# Designing a minibinder against a PPOX class F420-dependent enzyme

The target is a probable F420-dependent enzyme of the PPOX class from Pseudonocardiaceae. Its site combines a positively charged patch with a loop rich in proline and acidic residues. The binder is a helical protein of 82 residues.

Target sequence: MSVTFNDATKALLDGKNFPVVATTNADGSPQSSVVWARRDGDTVVFATVQGRRKERNLRRDPRVSVSVFDMADPENYVEIRGRAEISVEGGRELIDELSRKYVGEDFPPEPPEVVRVLVRVVPEHVTGHSA

Starting binder: MTEREKLREEILKLLGNATEEQEKELDQILSIYEYLKKEGVFSENNMRFVVKDFFGTDLDEPLSKEQIEKVVEIFVKAVEEQ

Predicted starting complex, target first:
Amino acid sequence: MSVTFNDATKALLDGKNFPVVATTNADGSPQSSVVWARRDGDTVVFATVQGRRKERNLRRDPRVSVSVFDMADPENYVEIRGRAEISVEGGRELIDELSRKYVGEDFPPEPPEVVRVLVRVVPEHVTGHSA
Amino acid sequence: MTEREKLREEILKLLGNATEEQEKELDQILSIYEYLKKEGVFSENNMRFVVKDFFGTDLDEPLSKEQIEKVVEIFVKAVEEQ
Repeated sequence: MSVTFNDATKALLDGKNFPVVATTNADGSPQSSVVWARRDGDTVVFATVQGRRKERNLRRDPRVSVSVFDMADPENYVEIRGRAEISVEGGRELIDELSRKYVGEDFPPEPPEVVRVLVRVVPEHVTGHSA
Repeated sequence: MTEREKLREEILKLLGNATEEQEKELDQILSIYEYLKKEGVFSENNMRFVVKDFFGTDLDEPLSKEQIEKVVEIFVKAVEEQ
């Protein structure tokens, strides 16, 4: 069933805020990390490196939570729970886009053996104060 | 010994009992270092970004800020000595 974002959720994702991504370790324990992200329609995309812990976790168990709050008003937040889809295609382009969003310049170049992947979070539930 | 091997040894000494995860991330960091030099875009800022990205998150034992700066210093000194 498709979930759509309301205007408040879109604003949180489009703004320069710092989402926290939660994934499940192999032993079932949680792992969270701060990422750069952007909205792609009614999905959230972020980039990571192939083989990094969050990428390995999501390949094994695609359940994911993304929490984001407004840096200017931190009680204004949403949590997006859903499932991750991972692709190599678009990963390098995405990290450059995110670098421009957050820092204002492309990401430093990397050799081919460093593989950036695109993680798309397809939402199933949106909760929180601004949901 | 190659520059990569010397840098790897020096950083492993800094880490002490490096975990398998830390060693894997170090190998990626070394590959990026060589690439930045080859492409003529090495800078302290670029190298700090790389070290923070690979050693500062997603590890059971991420490096502290102090350790990250010491690793960056090793790379900067290596470039300055060329």

All structures and outcomes here are computed, and none has been tested experimentally. Each mutant is built from the running best and compared with it. Residues belong to the binder unless marked as the target's.

## Q28V and F54K

Predicted binding is far weaker, and no reliable complex emerges. Q28 in helix 2 only grazes the target, while F54 in helix 3 rests on target V49. Lysine probably fits poorly here, bringing positive charge near target R52 and R116.

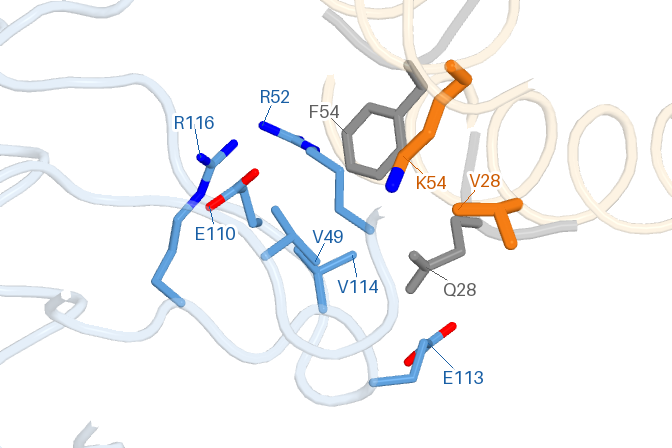
F54K and Q28V near target V49, R52 and V114, with old side chains gray, new ones orange and target residues blue. The close-ups each come from a single predicted structure, whose polar contacts are dashed; only those that persist from model to model count as bonds in the text.

## Q28L, L36H, N45H and F54Y

This mutant is predicted to bind more tightly and becomes the running best. Y54 keeps the ring against target V49 and adds hydrogen bonds to target E110 and R52. H36 in helix 2 bonds to the backbone of target P109, and H45 in helix 3 reaches target E105, where asparagine made no steady contact. L28 stays peripheral. The added polar contacts plausibly share the credit.

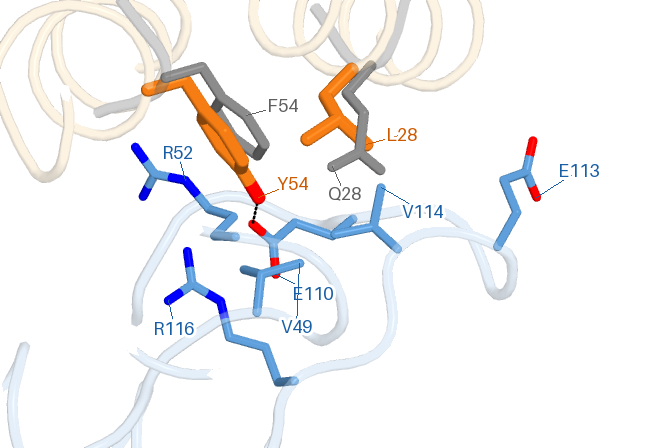
F54Y and Q28L near target V49, R52 and E110.

## E21N, Y54Q and D60N

Together these edits are predicted to be strongly deleterious. E21 in helix 2 gives up its salt bridges to target R53 and R56, and the loop residue D60 loses its own to target R53. Q54 bonds to target R52 but loses the ring's packing. Neutral amides likely complement this basic patch less well than acids.

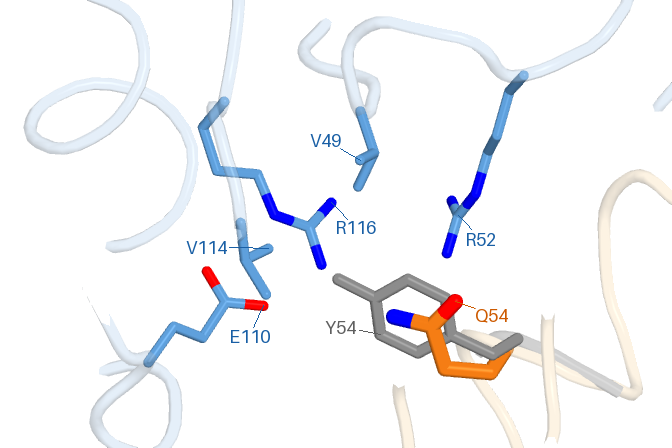
Y54Q near target V49, R52 and E110.

## Y54E and D58Q

The mutant scores far below the running best. E54 gains a salt bridge to target R52 but abandons target V49 and E110, and E25 loses its bridge to that arginine. In the loop, Q58 merely rests on target R52, whereas aspartate paired with target K54 and bonded to the neighboring backbone.

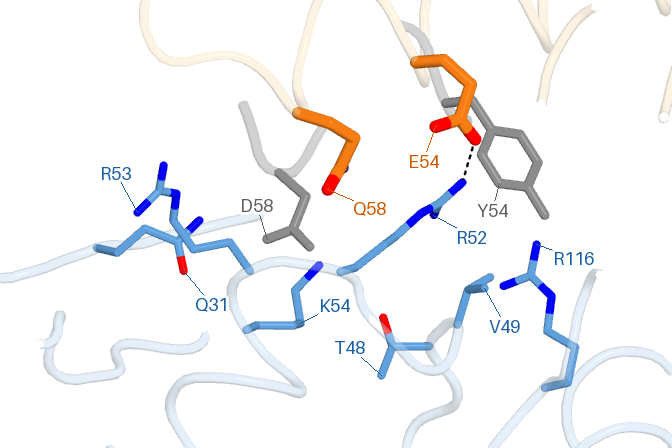
D58Q and Y54E near target R52, R53 and K54.

## I32N, Y35P and F49Y

Predicted binding falls sharply, leaving no dependable pose. In helix 2, I32 covers target P111 and V114, and Y35 lies along target P109 to P111. F49 in helix 3 touches target V103 and F107, among others. Asparagine removes nonpolar surface, and proline may distort the helix as well as removing a ring.

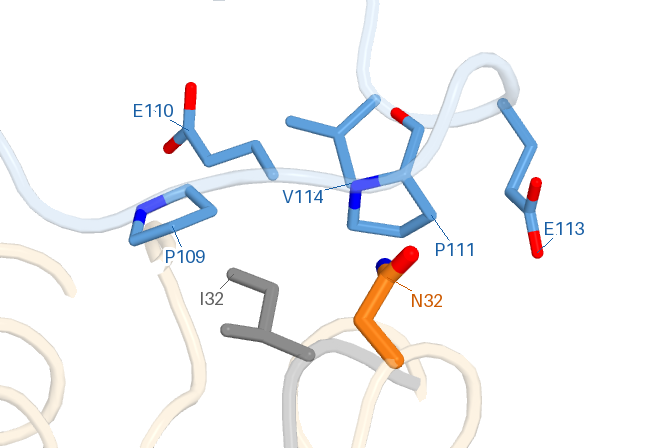
I32N, overlaid on the earlier pose, near target P111 and V114.

## E25Y, S31T, I32V and Y54I

This combination is predicted to bind more weakly. In helix 2, Y25 still lies against target R52 but cannot form a salt bridge, T31 remains marginal, and V32 keeps target P111 while losing target V114. I54 only brushes target R52, suggesting that a branched side chain cannot replace tyrosine's reach.

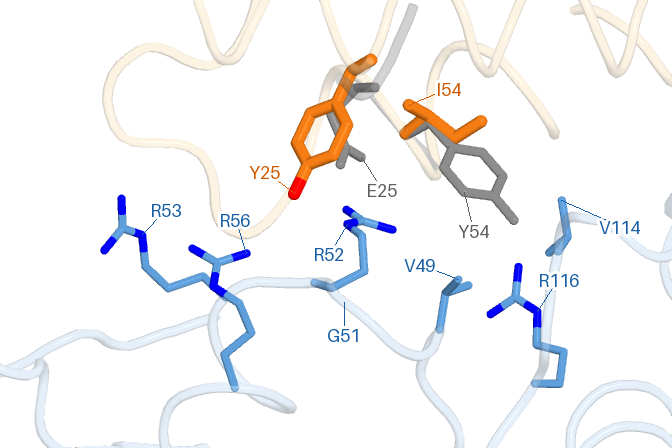
Y54I and E25Y near target V49 and R52.

## K24P, Y35F, D53F and D60E

Predicted binding is much weaker. F53 in helix 3 adds packing but forfeits aspartate's salt bridges to target R52 and R116. P24 removes a like charge near target R56, yet puts proline into helix 2. F35 and E60 preserve their contacts, so lost charge pairing and helix strain are the likelier causes.

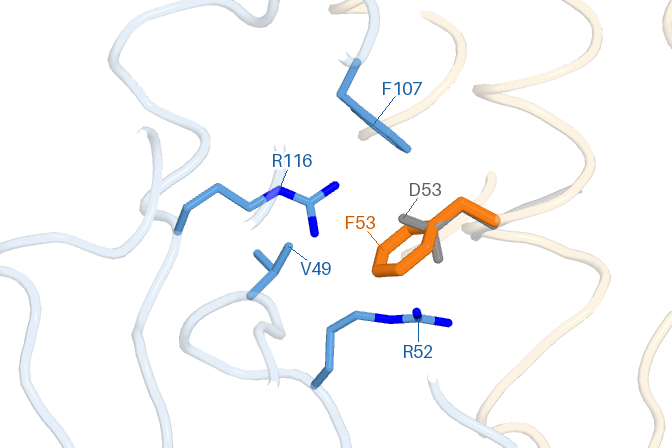
D53F among target V49, R52, F107 and R116.

## N46V, F49Y, Y54F and D60E

These edits score below the running best. Without a hydroxyl, F54 cannot bond to target E110. Y49 retains only target F107 from a broader patch, and H45 loses target E105. V46 in helix 3 still meets target P108, and E60 keeps its salt bridge, which points tentatively to the aromatic swaps.

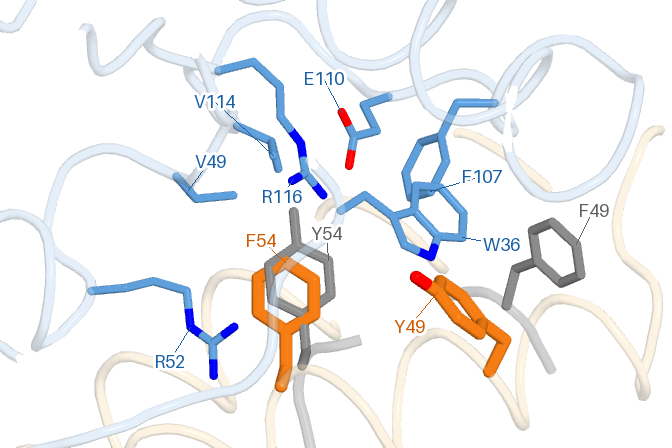
Y54F and F49Y near target V49, F107 and E110.

## H36W, D53E and Y54V

The mutant is predicted to bind more weakly. W36 keeps the backbone bond to target P109. The longer E53 holds target R52 but loses target R116 and F107, and V54 hardly reaches the target. Side-chain length seems to matter at both helix 3 positions.

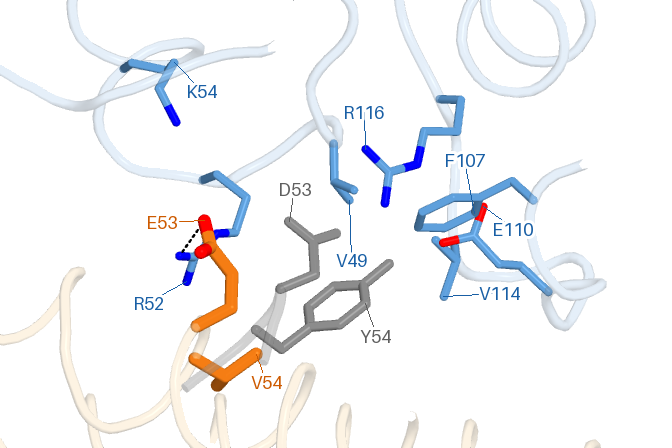
D53E and Y54V near target R52, F107 and R116.

## E21Y, Y35E, D53G and Y54N

The set is predicted to be severely deleterious, with no credible complex. It removes acids that pair with target arginines and rings that lie on target P109 to P111 and V49. E35 may also repel target E110, though no single cause can be separated.

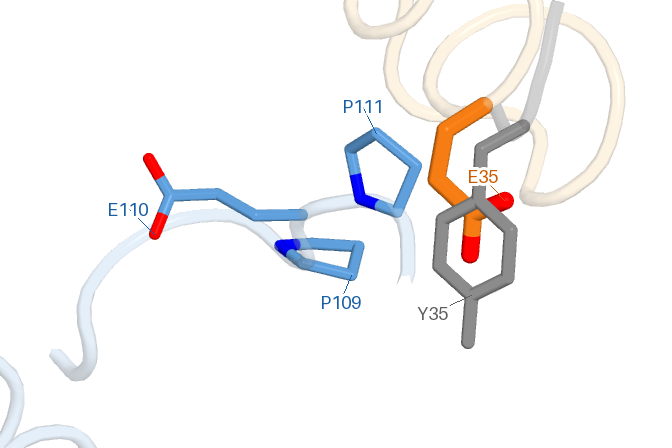
Y35E beside target P109, E110 and P111.

## Y35W, H45Y and D58E

These edits are predicted to be neutral and are not kept. W35 extends the packing to target P112 and bonds to the backbone of target E110. E58 preserves the salt bridge to target K54, while Y45 loses target E105. Gains and losses may cancel.

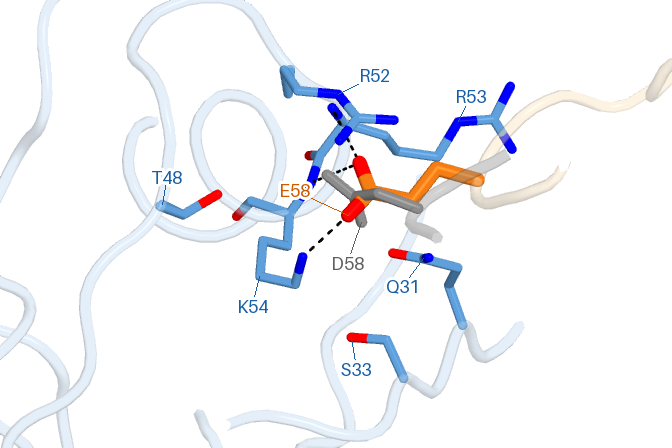
D58E near target R52, R53 and K54.

## Y35F, H45D and Y54Q

This mutant scores well below the running best. F35 packs as tyrosine does, but D45 lets go of target E105, and Q54 only skims target R52. F49 and V50 also slip off target P108. Losing Y54 is a recurring suspect, although it is not isolated here.

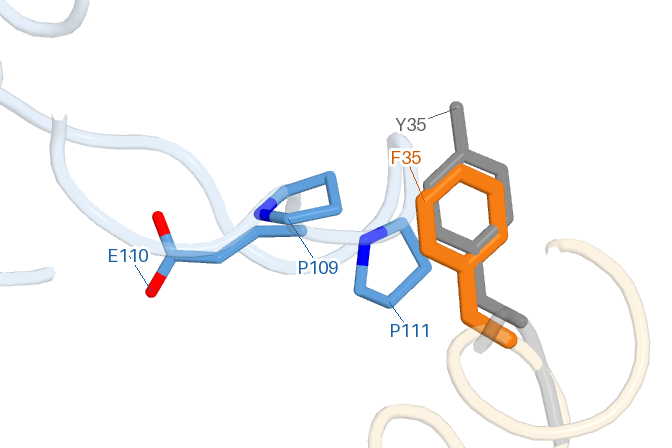
Y35F beside target P109, E110 and P111.

## E21M, Y35R and D58V

Predicted binding is far weaker, and the binder finds no reliable pose. M21 and V58 cannot supply the old salt bridges to target R53, R56 and K54. R35 replaces a flat ring on the target's prolines with a flexible, charged chain, probably a poorer match.

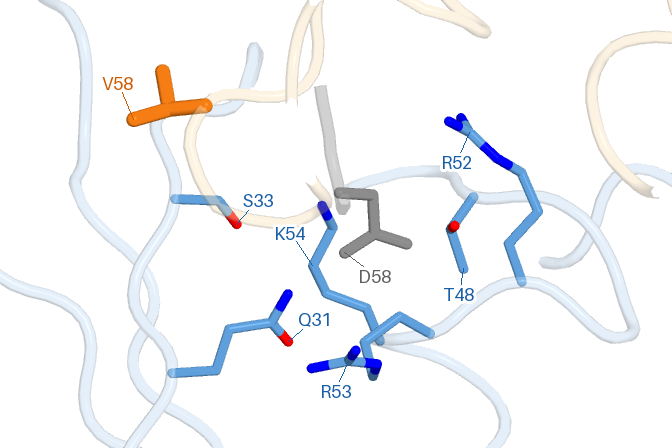
D58V, overlaid on the earlier pose, near target R52, R53 and K54.

## E25L, Y35D, N46S and Y54F

The predicted effect is strongly deleterious, again without a trustworthy complex. L25 removes an acid from target R52, S46 offers target P108 less surface, and F54 lacks the hydroxyl for target E110. D35 likely compounds these losses by replacing a ring with negative charge beside that glutamate.

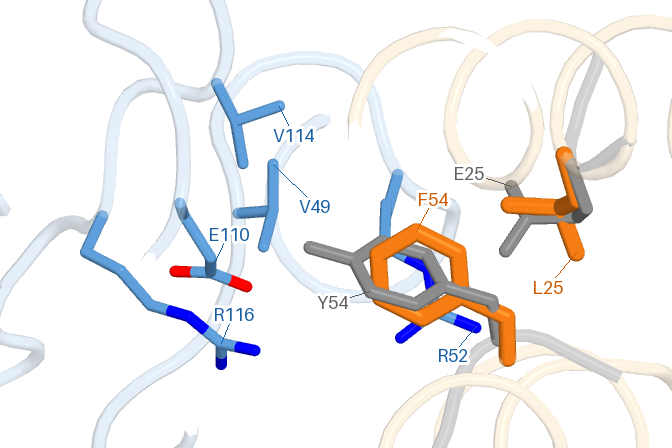
Y54F and E25L, overlaid on the earlier pose, near target R52 and E110.

## H36Y and N46V

The pair is predicted to bind more weakly. Y36 loses histidine's backbone bond to target P109 and makes only glancing contact. V46 still sits on target P108, but H45 parts from target E105 and F49 from target V103, hinting at a shift along this edge.

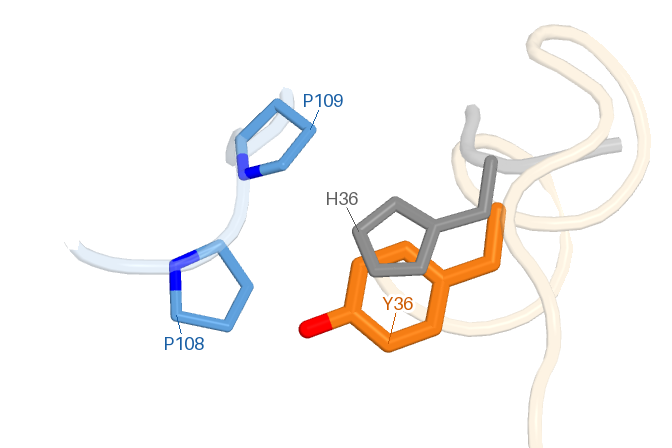
H36Y beside target P108 and P109.

## H45D and F49M

Predicted binding is stronger, and both edits enter the running best. M49 keeps the packing on target V103, F107 and P108, perhaps fitting more easily because it is flexible. D45 loses the hydrogen bond to target E105, so the contacts do not readily explain the gain.

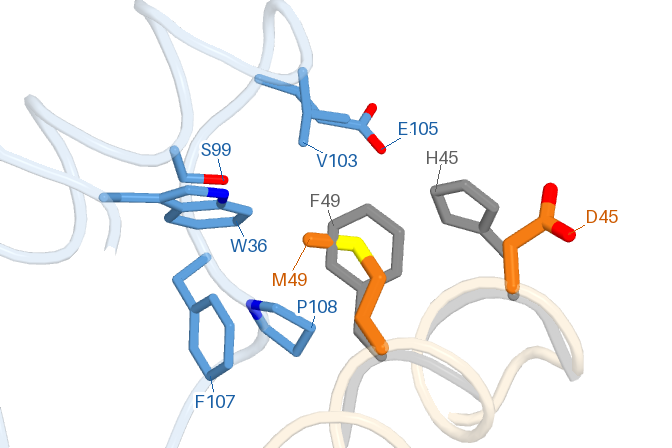
F49M and H45D near target V103, E105, F107 and P108.

## G16K, E25K, H36R and Y54K

The mutant scores far below the running best and has no dependable pose. Loop position 16 has no steady contact to lose, and R36 replaces the histidine on target P109. K25 and K54 turn partners of target R52 into like charges, making repulsion a reasonable explanation.

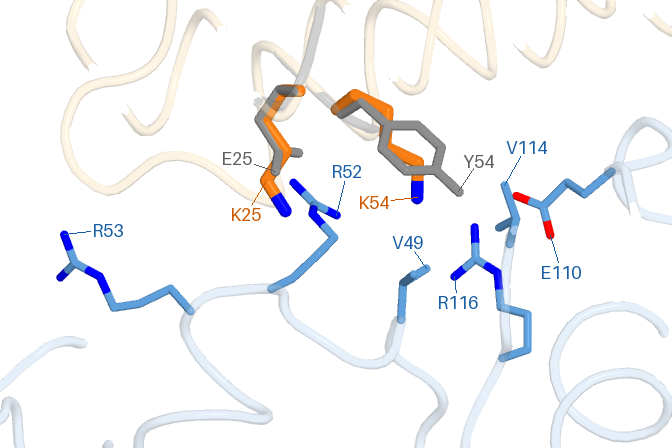
Y54K and E25K, overlaid on the earlier pose, near target R52 and E110.

## V41I and M49W

Predicted binding is about unchanged, so the running best stands. In the loop, I41 touches target P109 just as valine does. W49 keeps target F107 but loses target V103 and P108. The extra bulk brings no apparent benefit.

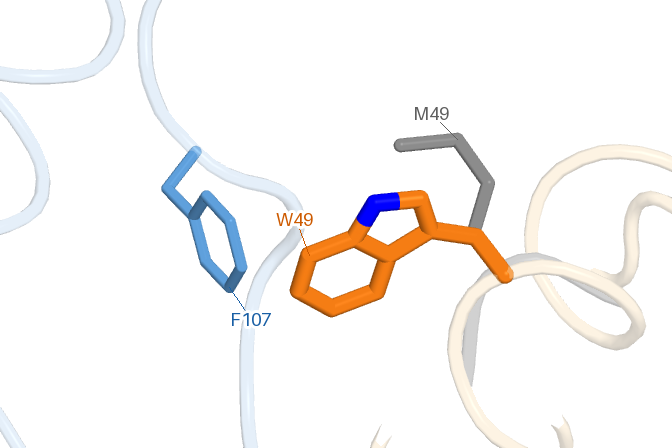
M49W beside target F107, with the old binder overlaid on the new pose.

## I32V, D45H and D58S

This mutant is predicted to bind more tightly, and its edits are kept. H45 restores the bond to target E105. V32 narrows its packing to target P111, and S58 trades the salt bridge to target K54 for contact with target R52. Meanwhile, S31 bonds to target E113 and T57 to the backbone of target V34. The smaller side chains may let the binder settle differently.

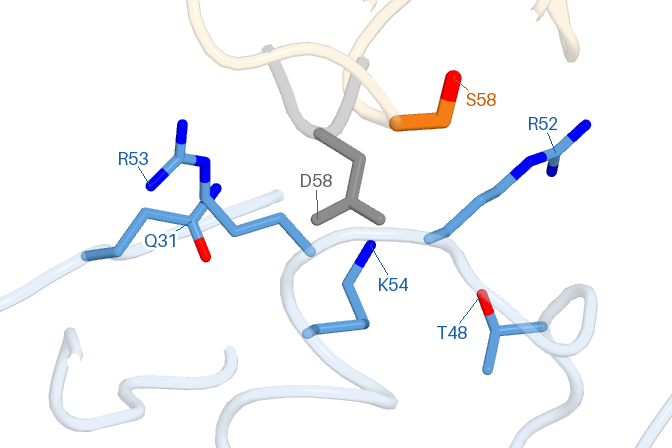
D58S near target R52, R53 and K54.

## The final design

That last mutant is the overall best, with a confidently modelled interface and far stronger predicted binding than the start. It carries Q28L, I32V, L36H, N45H, F49M, F54Y and D58S.

Final binder: MTEREKLREEILKLLGNATEEQEKELDLILSVYEYHKKEGVFSEHNMRMVVKDYFGTSLDEPLSKEQIEKVVEIFVKAVEEQ

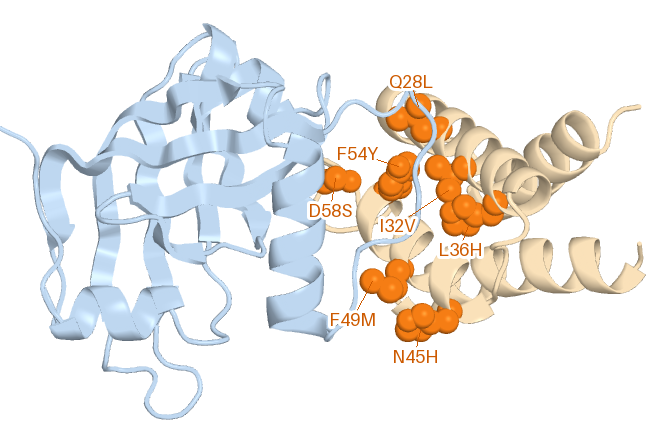
The final complex, with the target pale blue, the binder pale orange and changed side chains as orange spheres.

## What this target wants

Because edits come in groups, these preferences are inferences. The predictions favor acids facing the basic patch: E21 for target R53 and R56, E25 for target R52, D53 for target R52 and R116, and D60 for target R53. Position 58 can do without its charge, at least as serine.

Along the target's proline-rich loop, they favor an aromatic ring at 35, small nonpolar side chains at 32 and 41, and methionine at 49. Histidine at 36 supplies a backbone hydrogen bond, while histidine at 45 is useful for reaching target E105 but not essential. At 54 they favor tyrosine, which combines packing with a bond to target E110; every mutant replacing it scores lower.

The changes to avoid are positive charge near target R52, proline in helix 2, charged residues at 35, and loss of the acids at 21, 25 and 53.